User: Which surface does this minibinder cover on its target, a STAS/SEC14 domain-containing protein from Thalassotalea?

Target: MTEQAYKITAQGNILFVDASGPFDFETMLEYKSETLDAVEKIKDKPWGCIACFHGGGVFSPEAEEELIALTKERMKKNMAALATVLQDSQQADIQQMQLSRVYERCNTKYHIFSDVKAAEQWLANYLKTKQ

Starting binder: NEEEEGETSGERKRRIRRRLRRMMRVFRKLLKRAIRDGESEEEIERIERQARRFAAKMAALLAQ

This is the structural model for those sequences.
Amino acid sequence: MTEQAYKITAQGNILFVDASGPFDFETMLEYKSETLDAVEKIKDKPWGCIACFHGGGVFSPEAEEELIALTKERMKKNMAALATVLQDSQQADIQQMQLSRVYERCNTKYHIFSDVKAAEQWLANYLKTKQ
Amino acid sequence: NEEEEGETSGERKRRIRRRLRRMMRVFRKLLKRAIRDGESEEEIERIERQARRFAAKMAALLAQ
Repeated sequence: MTEQAYKITAQGNILFVDASGPFDFETMLEYKSETLDAVEKIKDKPWGCIACFHGGGVFSPEAEEELIALTKERMKKNMAALATVLQDSQQADIQQMQLSRVYERCNTKYHIFSDVKAAEQWLANYLKTKQ
Repeated sequence: NEEEEGETSGERKRRIRRRLRRMMRVFRKLLKRAIRDGESEEEIERIERQARRFAAKMAALLAQ
């Protein structure tokens, strides 16, 4: 396995997080640490996140716990909205239910998509309303 | 439990020690950030438990 399990980039006030997995415990924690590093650079103004998950299985309870913690931290650091994209997953319906549970518990502004361009359009439009 | 094809016992132990060092650095960074940001004692203790559990798992693998 030589491909990186995730990629994090920032463009203006949008943070793109692409998680292609596989996501074991070590990878999840490295991902969390690097995501929070990127957030430090954009946190002074309202921003939005696009989180793409490619494939993968259902989330473990431990992964849901980490996603709750990460989502709360991003909200504390000025995240205005989160667009989550589920791509190429045989378990997308279950993953959507799990992510909805996480995001509802965090009371964050979110929407779940199957298409990255739709997520980008939604987030860009939403962020304009928050200026 | 993780094994590489063609790996000697010594190579396996060195790989496991590298994983342990890498992840302990990640845990320290997450803890420092959580303390700096004023996270709850519950969240800080959760991260500390994760670090202890991981270290115990690596120690068990090194003992095999």

Advisor: It covers a mostly helical, largely acidic face. The target's Phe25, Leu29 and Leu36 offer hydrophobic surface among Glu26, Glu30, Asp37 and Glu40, while a neighbouring stretch presents Glu65, Glu66, Glu73, Lys76 and Lys77. The binder meets this face with two helices and the loop between them. All structures and binding changes discussed here come from computer prediction, with nothing measured at the bench.

User: Taking the best design so far as the parent in each trial, what happens with p.Leu30Asp and p.Gly38Ser in the binder?

Advisor: Leu30, in the first helix, rests against the target's Lys32 and Ser33, while Gly38 in the loop has no stable contact. The pair ranks far lower, and no reliable binding arrangement emerges. Putting a charge at a packed position on an acidic face is a plausible cause, though losing the loop's glycine could also matter.

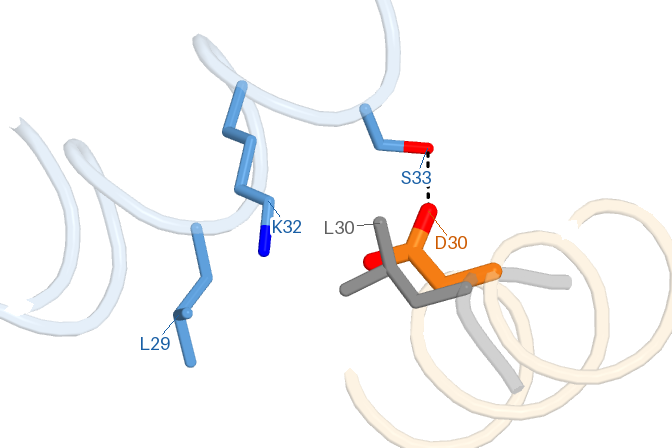
The p.Leu30Asp site, with the old side chain in gray, the new one in orange, and target residues Leu29, Lys32 and Ser33 in blue. The close-ups each come from a single predicted structure, whose polar contacts are dashed; the text goes by what most predictions agree on, which may be fewer bonds.

User: What about p.Glu45Gln?

Advisor: Glu45 sits in the second helix and makes no lasting contact with the target. The ranking is essentially unchanged. Glutamine makes none either, although binder Arg19 gains packing against target Glu26. The charge at position 45 seems to matter little.

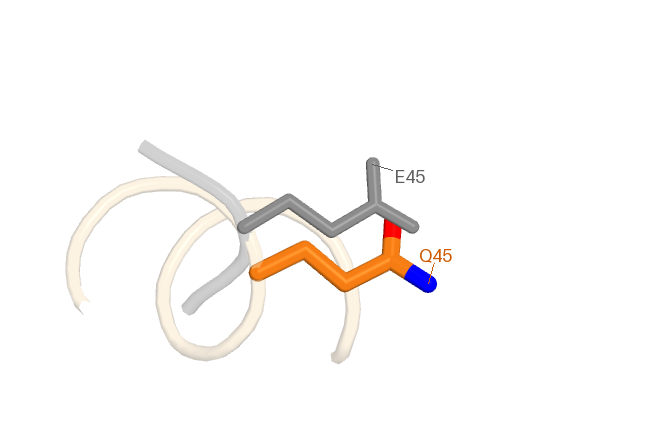
The p.Glu45Gln site, with no target residue near enough to draw.

User: And p.Glu39Ser, in the loop?

Advisor: Glu39 forms a salt bridge with the target's Lys76 but also lies near its like-charged Glu73. This variant ranks level with the parent and is not kept. Serine only grazes Glu73, so removing an attraction and a repulsion together may roughly cancel out.

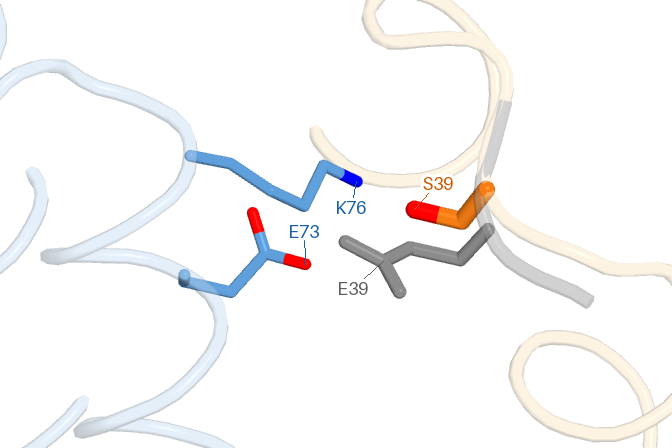
The substitution p.Glu39Ser beside target Glu73 and Lys76.

User: How does p.Arg22Ala fare?

Advisor: From the first helix, Arg22 makes salt bridges to target Glu26 and Glu30. With alanine there, the design ranks lower. The short side chain has no steady hold on the target, which suggests that a positive charge reaching this acidic patch contributes to predicted binding.

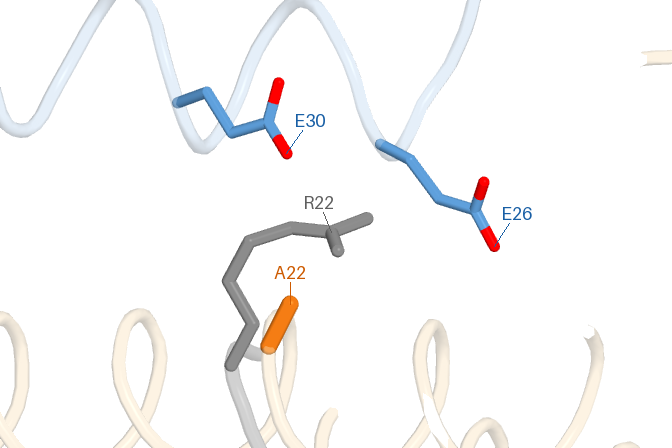
The substitution p.Arg22Ala with target Glu26 and Glu30.

User: What if p.Arg19Ala is combined with p.Val26Leu?

Advisor: Both are in the first helix, where Arg19 pairs with target Glu26 and Val26 nestles against target Leu29 and Glu30. The combination ranks far lower, and the binder cannot be placed with confidence. Alanine gives up a salt bridge and leucine may crowd a space suited to valine, but the trial cannot separate these effects.

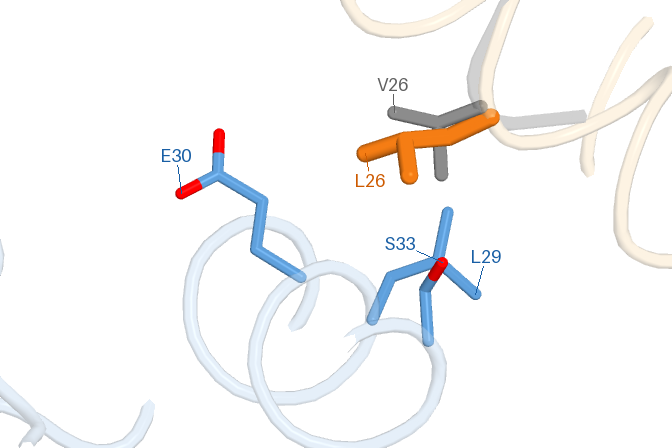
The substitution p.Val26Leu among target Leu29, Glu30 and Ser33.

User: What does p.Met23Arg do?

Advisor: Met23, in the first helix, lies against the target's Glu26, Leu29 and Glu30. Arginine ranks far lower, leaving no dependable model of the complex. Despite the nearby acids, this site probably calls for nonpolar packing against the leucine and the carbon portions of the glutamates. A long, charged side chain would be hard to bury there.

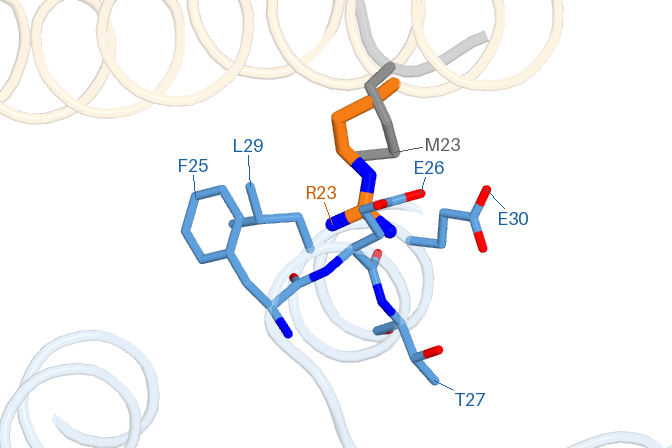
The p.Met23Arg variant laid onto the parent's pose, with target Phe25, Glu26, Thr27, Leu29 and Glu30.

User: How about p.Arg19Leu with p.Phe27Tyr?

Advisor: Arg19 has its salt bridge to target Glu26, and Phe27, further along the first helix, contacts target Phe25 and Leu29. This design ranks far below the parent, and its placement is uncertain. Tyrosine's hydroxyl may be poorly accommodated by those hydrophobic neighbours, although removing the arginine could equally be responsible.

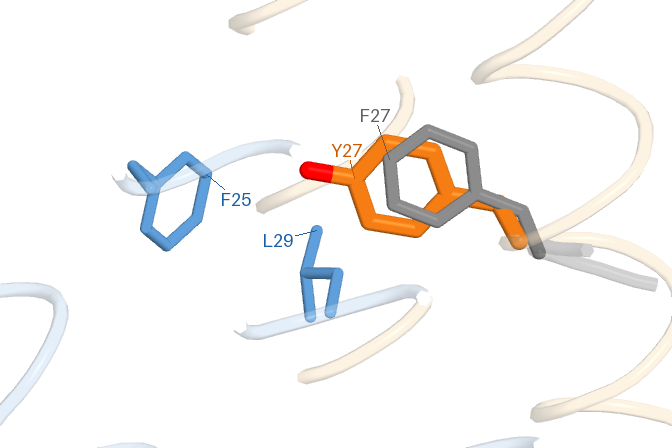
The substitution p.Phe27Tyr next to target Phe25 and Leu29.

User: What comes of p.Met23Phe and p.Gln50Leu?

Advisor: Met23 touches target Glu26, Leu29 and Glu30. Gln50, in the second helix, leans on target Phe25 and hydrogen-bonds to Glu66. Together the substitutions rank far lower, with no trustworthy pose to inspect. A rigid aromatic ring may fit poorly at position 23, and leucine cannot make glutamine's hydrogen bond. Either or both could explain the drop.

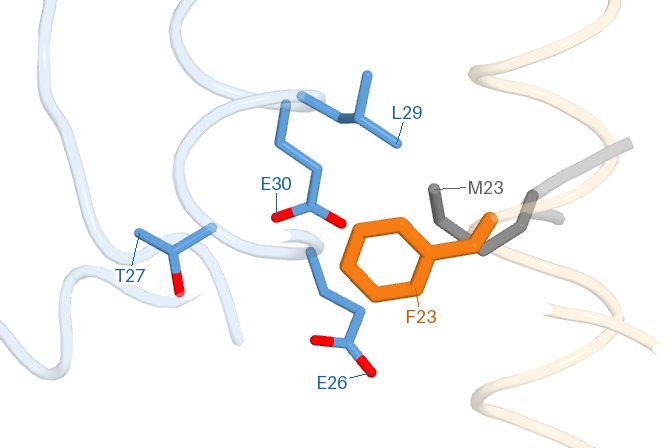
The substitution p.Met23Phe with target Glu26, Thr27, Leu29 and Glu30.

User: And p.Arg19Asn together with p.Phe54Lys?

Advisor: Both original residues meet target Glu26, Arg19 through a salt bridge and Phe54 through packing from the second helix. The result ranks far lower, and the prediction settles on no convincing arrangement. Lysine might in principle pair with that glutamate, but apparently it cannot make up for the combined loss of the ring and the arginine.

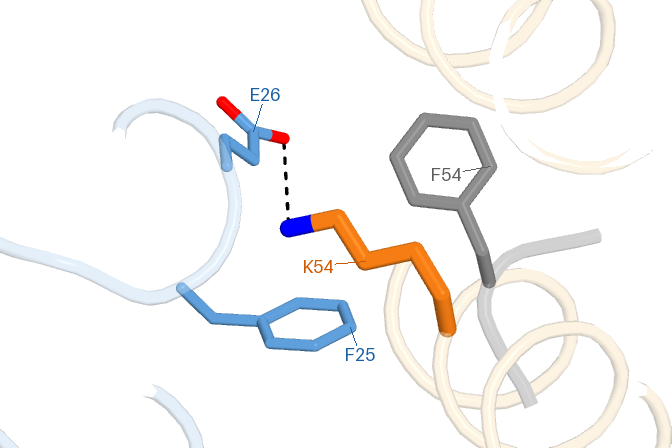
The substitution p.Phe54Lys near target Phe25 and Glu26.

User: What happens with p.Ile16Leu and p.Met23Ile?

Advisor: Ile16, in the first helix, has no persistent target contact, whereas Met23 sits against target Glu26, Leu29 and Glu30. This pair ranks higher and becomes the parent. Leu16 remains out of steady contact, and Ile23 touches Glu26 and Glu30. Binder Leu30 now reaches target Leu29, while binder Arg22 loses its salt bridge to Glu26. A compact, branched hydrophobe at position 23 may let the helix seat better, but Leu16 could also help, since leucine favors helices more than isoleucine does.

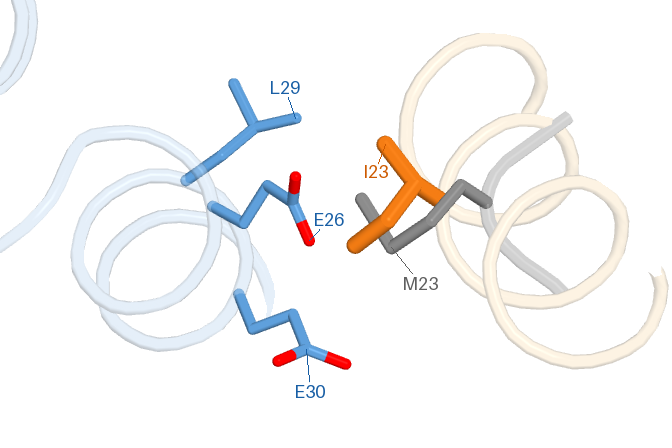
The substitution p.Met23Ile beside target Glu26, Leu29 and Glu30.

User: On that parent, what do p.Glu43Ile and p.Arg46Lys do?

Advisor: Both lie in the second helix. Glu43 just brushes target Ala69, while Arg46 packs against target Glu65, forms salt bridges with Glu65 and Glu66, and sits near the like-charged Lys32. The variant ranks about the same, so the parent stays. Its pose is different, however, with Ile43 against target Met97 and Lys46 against target Asp93. The similar ranking therefore does not show that lysine can do arginine's job at the original site.

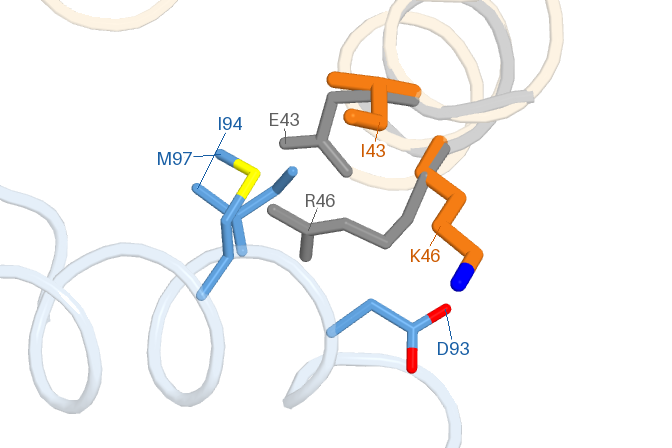
The substitutions p.Arg46Lys and p.Glu43Ile, with the parent binder laid onto the new pose near target Asp93, Ile94 and Met97.

User: What about p.Lys29Phe with p.Glu43Lys?

Advisor: Lys29, in the first helix, forms a salt bridge with target Asp37, and Glu43 has only its glancing contact with target Ala69. The design ranks far lower and has no well-defined docking position. Losing the pairing with Asp37 is a reasonable suspect, though the charge reversal at position 43 may contribute.

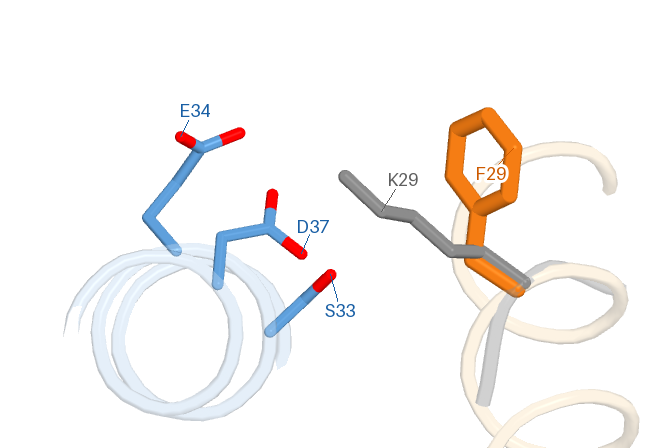
The p.Lys29Phe site, with the variant laid onto the parent's pose beside target Ser33, Glu34 and Asp37.

User: How do p.Arg19Tyr and p.Ile23Glu fare?

Advisor: Arg19 both touches and charge-pairs with target Glu26, and Ile23 rests on target Glu26 and Glu30. These substitutions rank far lower, without a credible bound pose. Removing a positive charge and adding a negative one beside two glutamates probably creates repulsion, on top of sacrificing isoleucine's nonpolar packing.

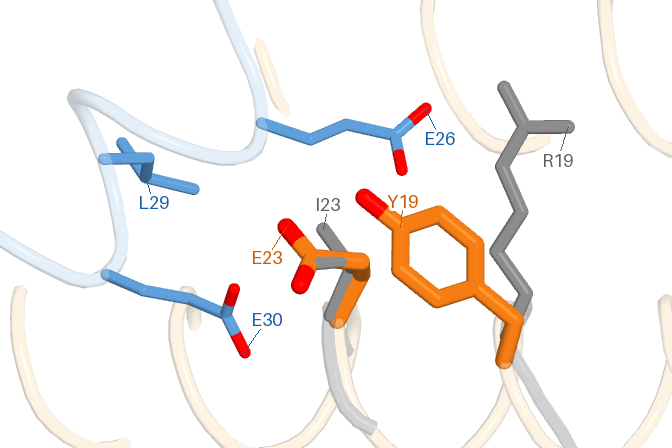
The variant with p.Arg19Tyr and p.Ile23Glu laid onto the parent's pose, with target Glu26, Leu29 and Glu30.

User: What does p.Gln50Lys do alone?

Advisor: In this parent, Gln50 lies against target Phe25 and hydrogen-bonds to Glu65 and Glu66. Lysine ranks lower. It keeps the Phe25 contact and forms a salt bridge with Glu65, while binder Arg22 gains packing against target Glu30. Those contacts do not readily explain the decline, though the missing hydrogen bond to Glu66 may matter more than the added charge pair.

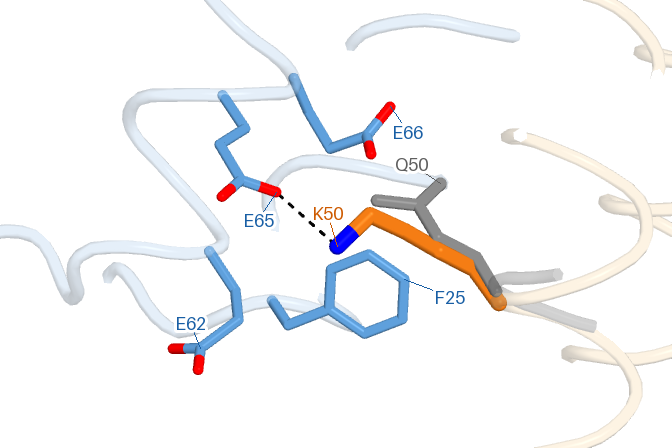
The substitution p.Gln50Lys among target Phe25, Glu62, Glu65 and Glu66.

User: And p.Ile23Asn with p.Arg46Tyr?

Advisor: Ile23 contacts target Glu26 and Glu30, and Arg46 bridges to target Glu65 and Glu66. The pair ranks far lower. The binder shifts, and neither new residue keeps a stable contact. Packing is also lost between binder Val26 and target Glu30, binder Leu30 and target Leu29, and binder Gln50 and target Phe25. Removing a point of attachment from each helix seems to loosen the wider interface.

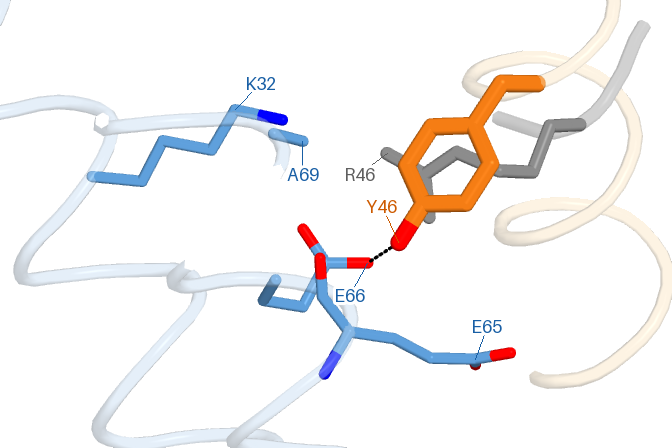
The substitution p.Arg46Tyr with target Lys32, Glu65, Glu66 and Ala69.

User: What happens with p.Glu39Asn?

Advisor: The loop's Glu39 still pairs with target Lys76 while sitting close to the negative Glu73. Asparagine ranks higher and is carried forward. It hydrogen-bonds to both Glu73 and Lys76, although binder Arg46 loses its salt bridge to target Glu65. A neutral amide can donate and accept hydrogen bonds, so it likely relieves the repulsion while engaging both neighbours. Serine, on the earlier parent, removes the same charge without making those bonds.

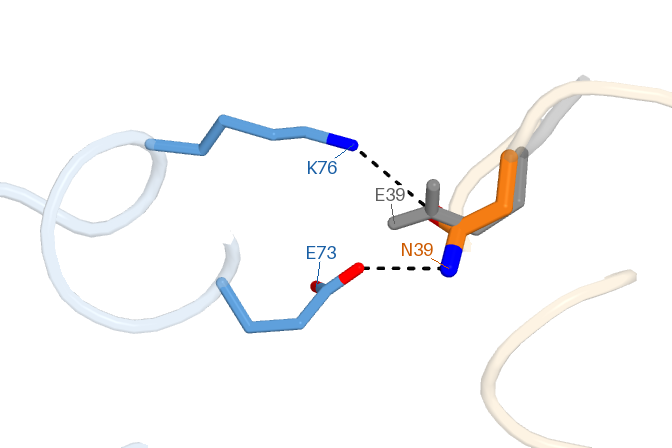
The substitution p.Glu39Asn beside target Glu73 and Lys76.

User: How about p.Arg33Ile and p.Glu42Ala?

Advisor: Arg33, in the first helix, lies on target Leu36 and pairs with Asp37, near the like-charged Lys77. Glu42, in the second helix, has no regular target contact. The ranking hardly moves, and the parent is retained. Ile33 still touches Leu36, Ala42 stays out of steady contact, and binder Lys29 gains packing and a hydrogen bond with target Ser33. These gains, with less repulsion from Lys77, may offset the lost salt bridge.

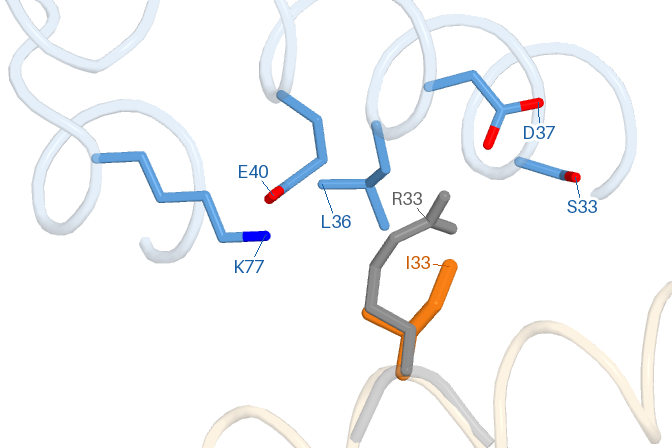
The substitution p.Arg33Ile with target Ser33, Leu36, Asp37, Glu40 and Lys77.

User: Which design comes out best overall?

Advisor: The one carrying p.Ile16Leu, p.Met23Ile and p.Glu39Asn. It ranks far higher than the starting binder, and its interface is predicted with confidence.

Final binder: NEEEEGETSGERKRRLRRRLRRIMRVFRKLLKRAIRDGNSEEEIERIERQARRFAAKMAALLAQ

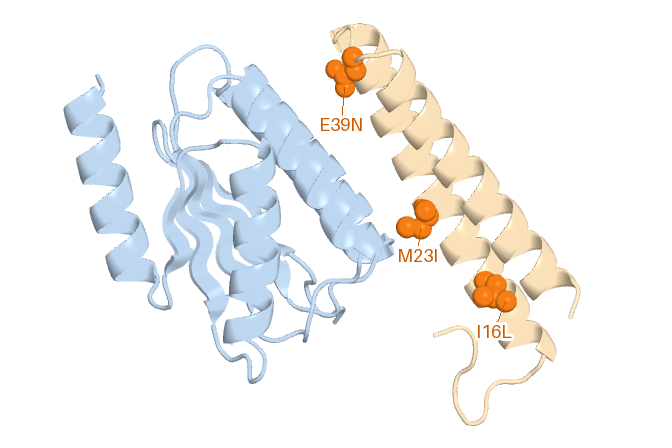
The final complex, with the target in pale blue, the binder in pale orange, and side chains that differ from the start as orange spheres.

User: So what does this target want from a binder?

Advisor: The predictions favor a hydrophobic strip on the first helix, made of Ile23, Val26, Phe27 and Leu30, over the target surface around Phe25 and Leu29. Position 23 appears to suit a medium-sized nonpolar side chain. Arginine there ranks far lower on its own, as do paired substitutions that introduce phenylalanine, glutamate or asparagine. Added bulk or polarity elsewhere in the strip also looks risky, as does replacing the second helix's Phe54, though that evidence comes only from pairs.

Around the strip, the predictions favor positive side chains facing the target's acids: binder Arg19 to Glu26, Arg22 to Glu30, Lys29 to Asp37, Arg36 to Glu40 and Arg46 to Glu66. Of these, only Arg22 is tested alone, and Arg36 is untested. The charges at binder positions 33, 42 and 45 appear more dispensable.

Neutral amides are favored at two sites, with binder Asn39 between target Glu73 and Lys76, and binder Gln50 beside target Phe25 and Glu66. At both, the charged alternative ranks lower despite forming a salt bridge, so the predictions argue against trading well-placed hydrogen bonds or nonpolar packing for charge alone.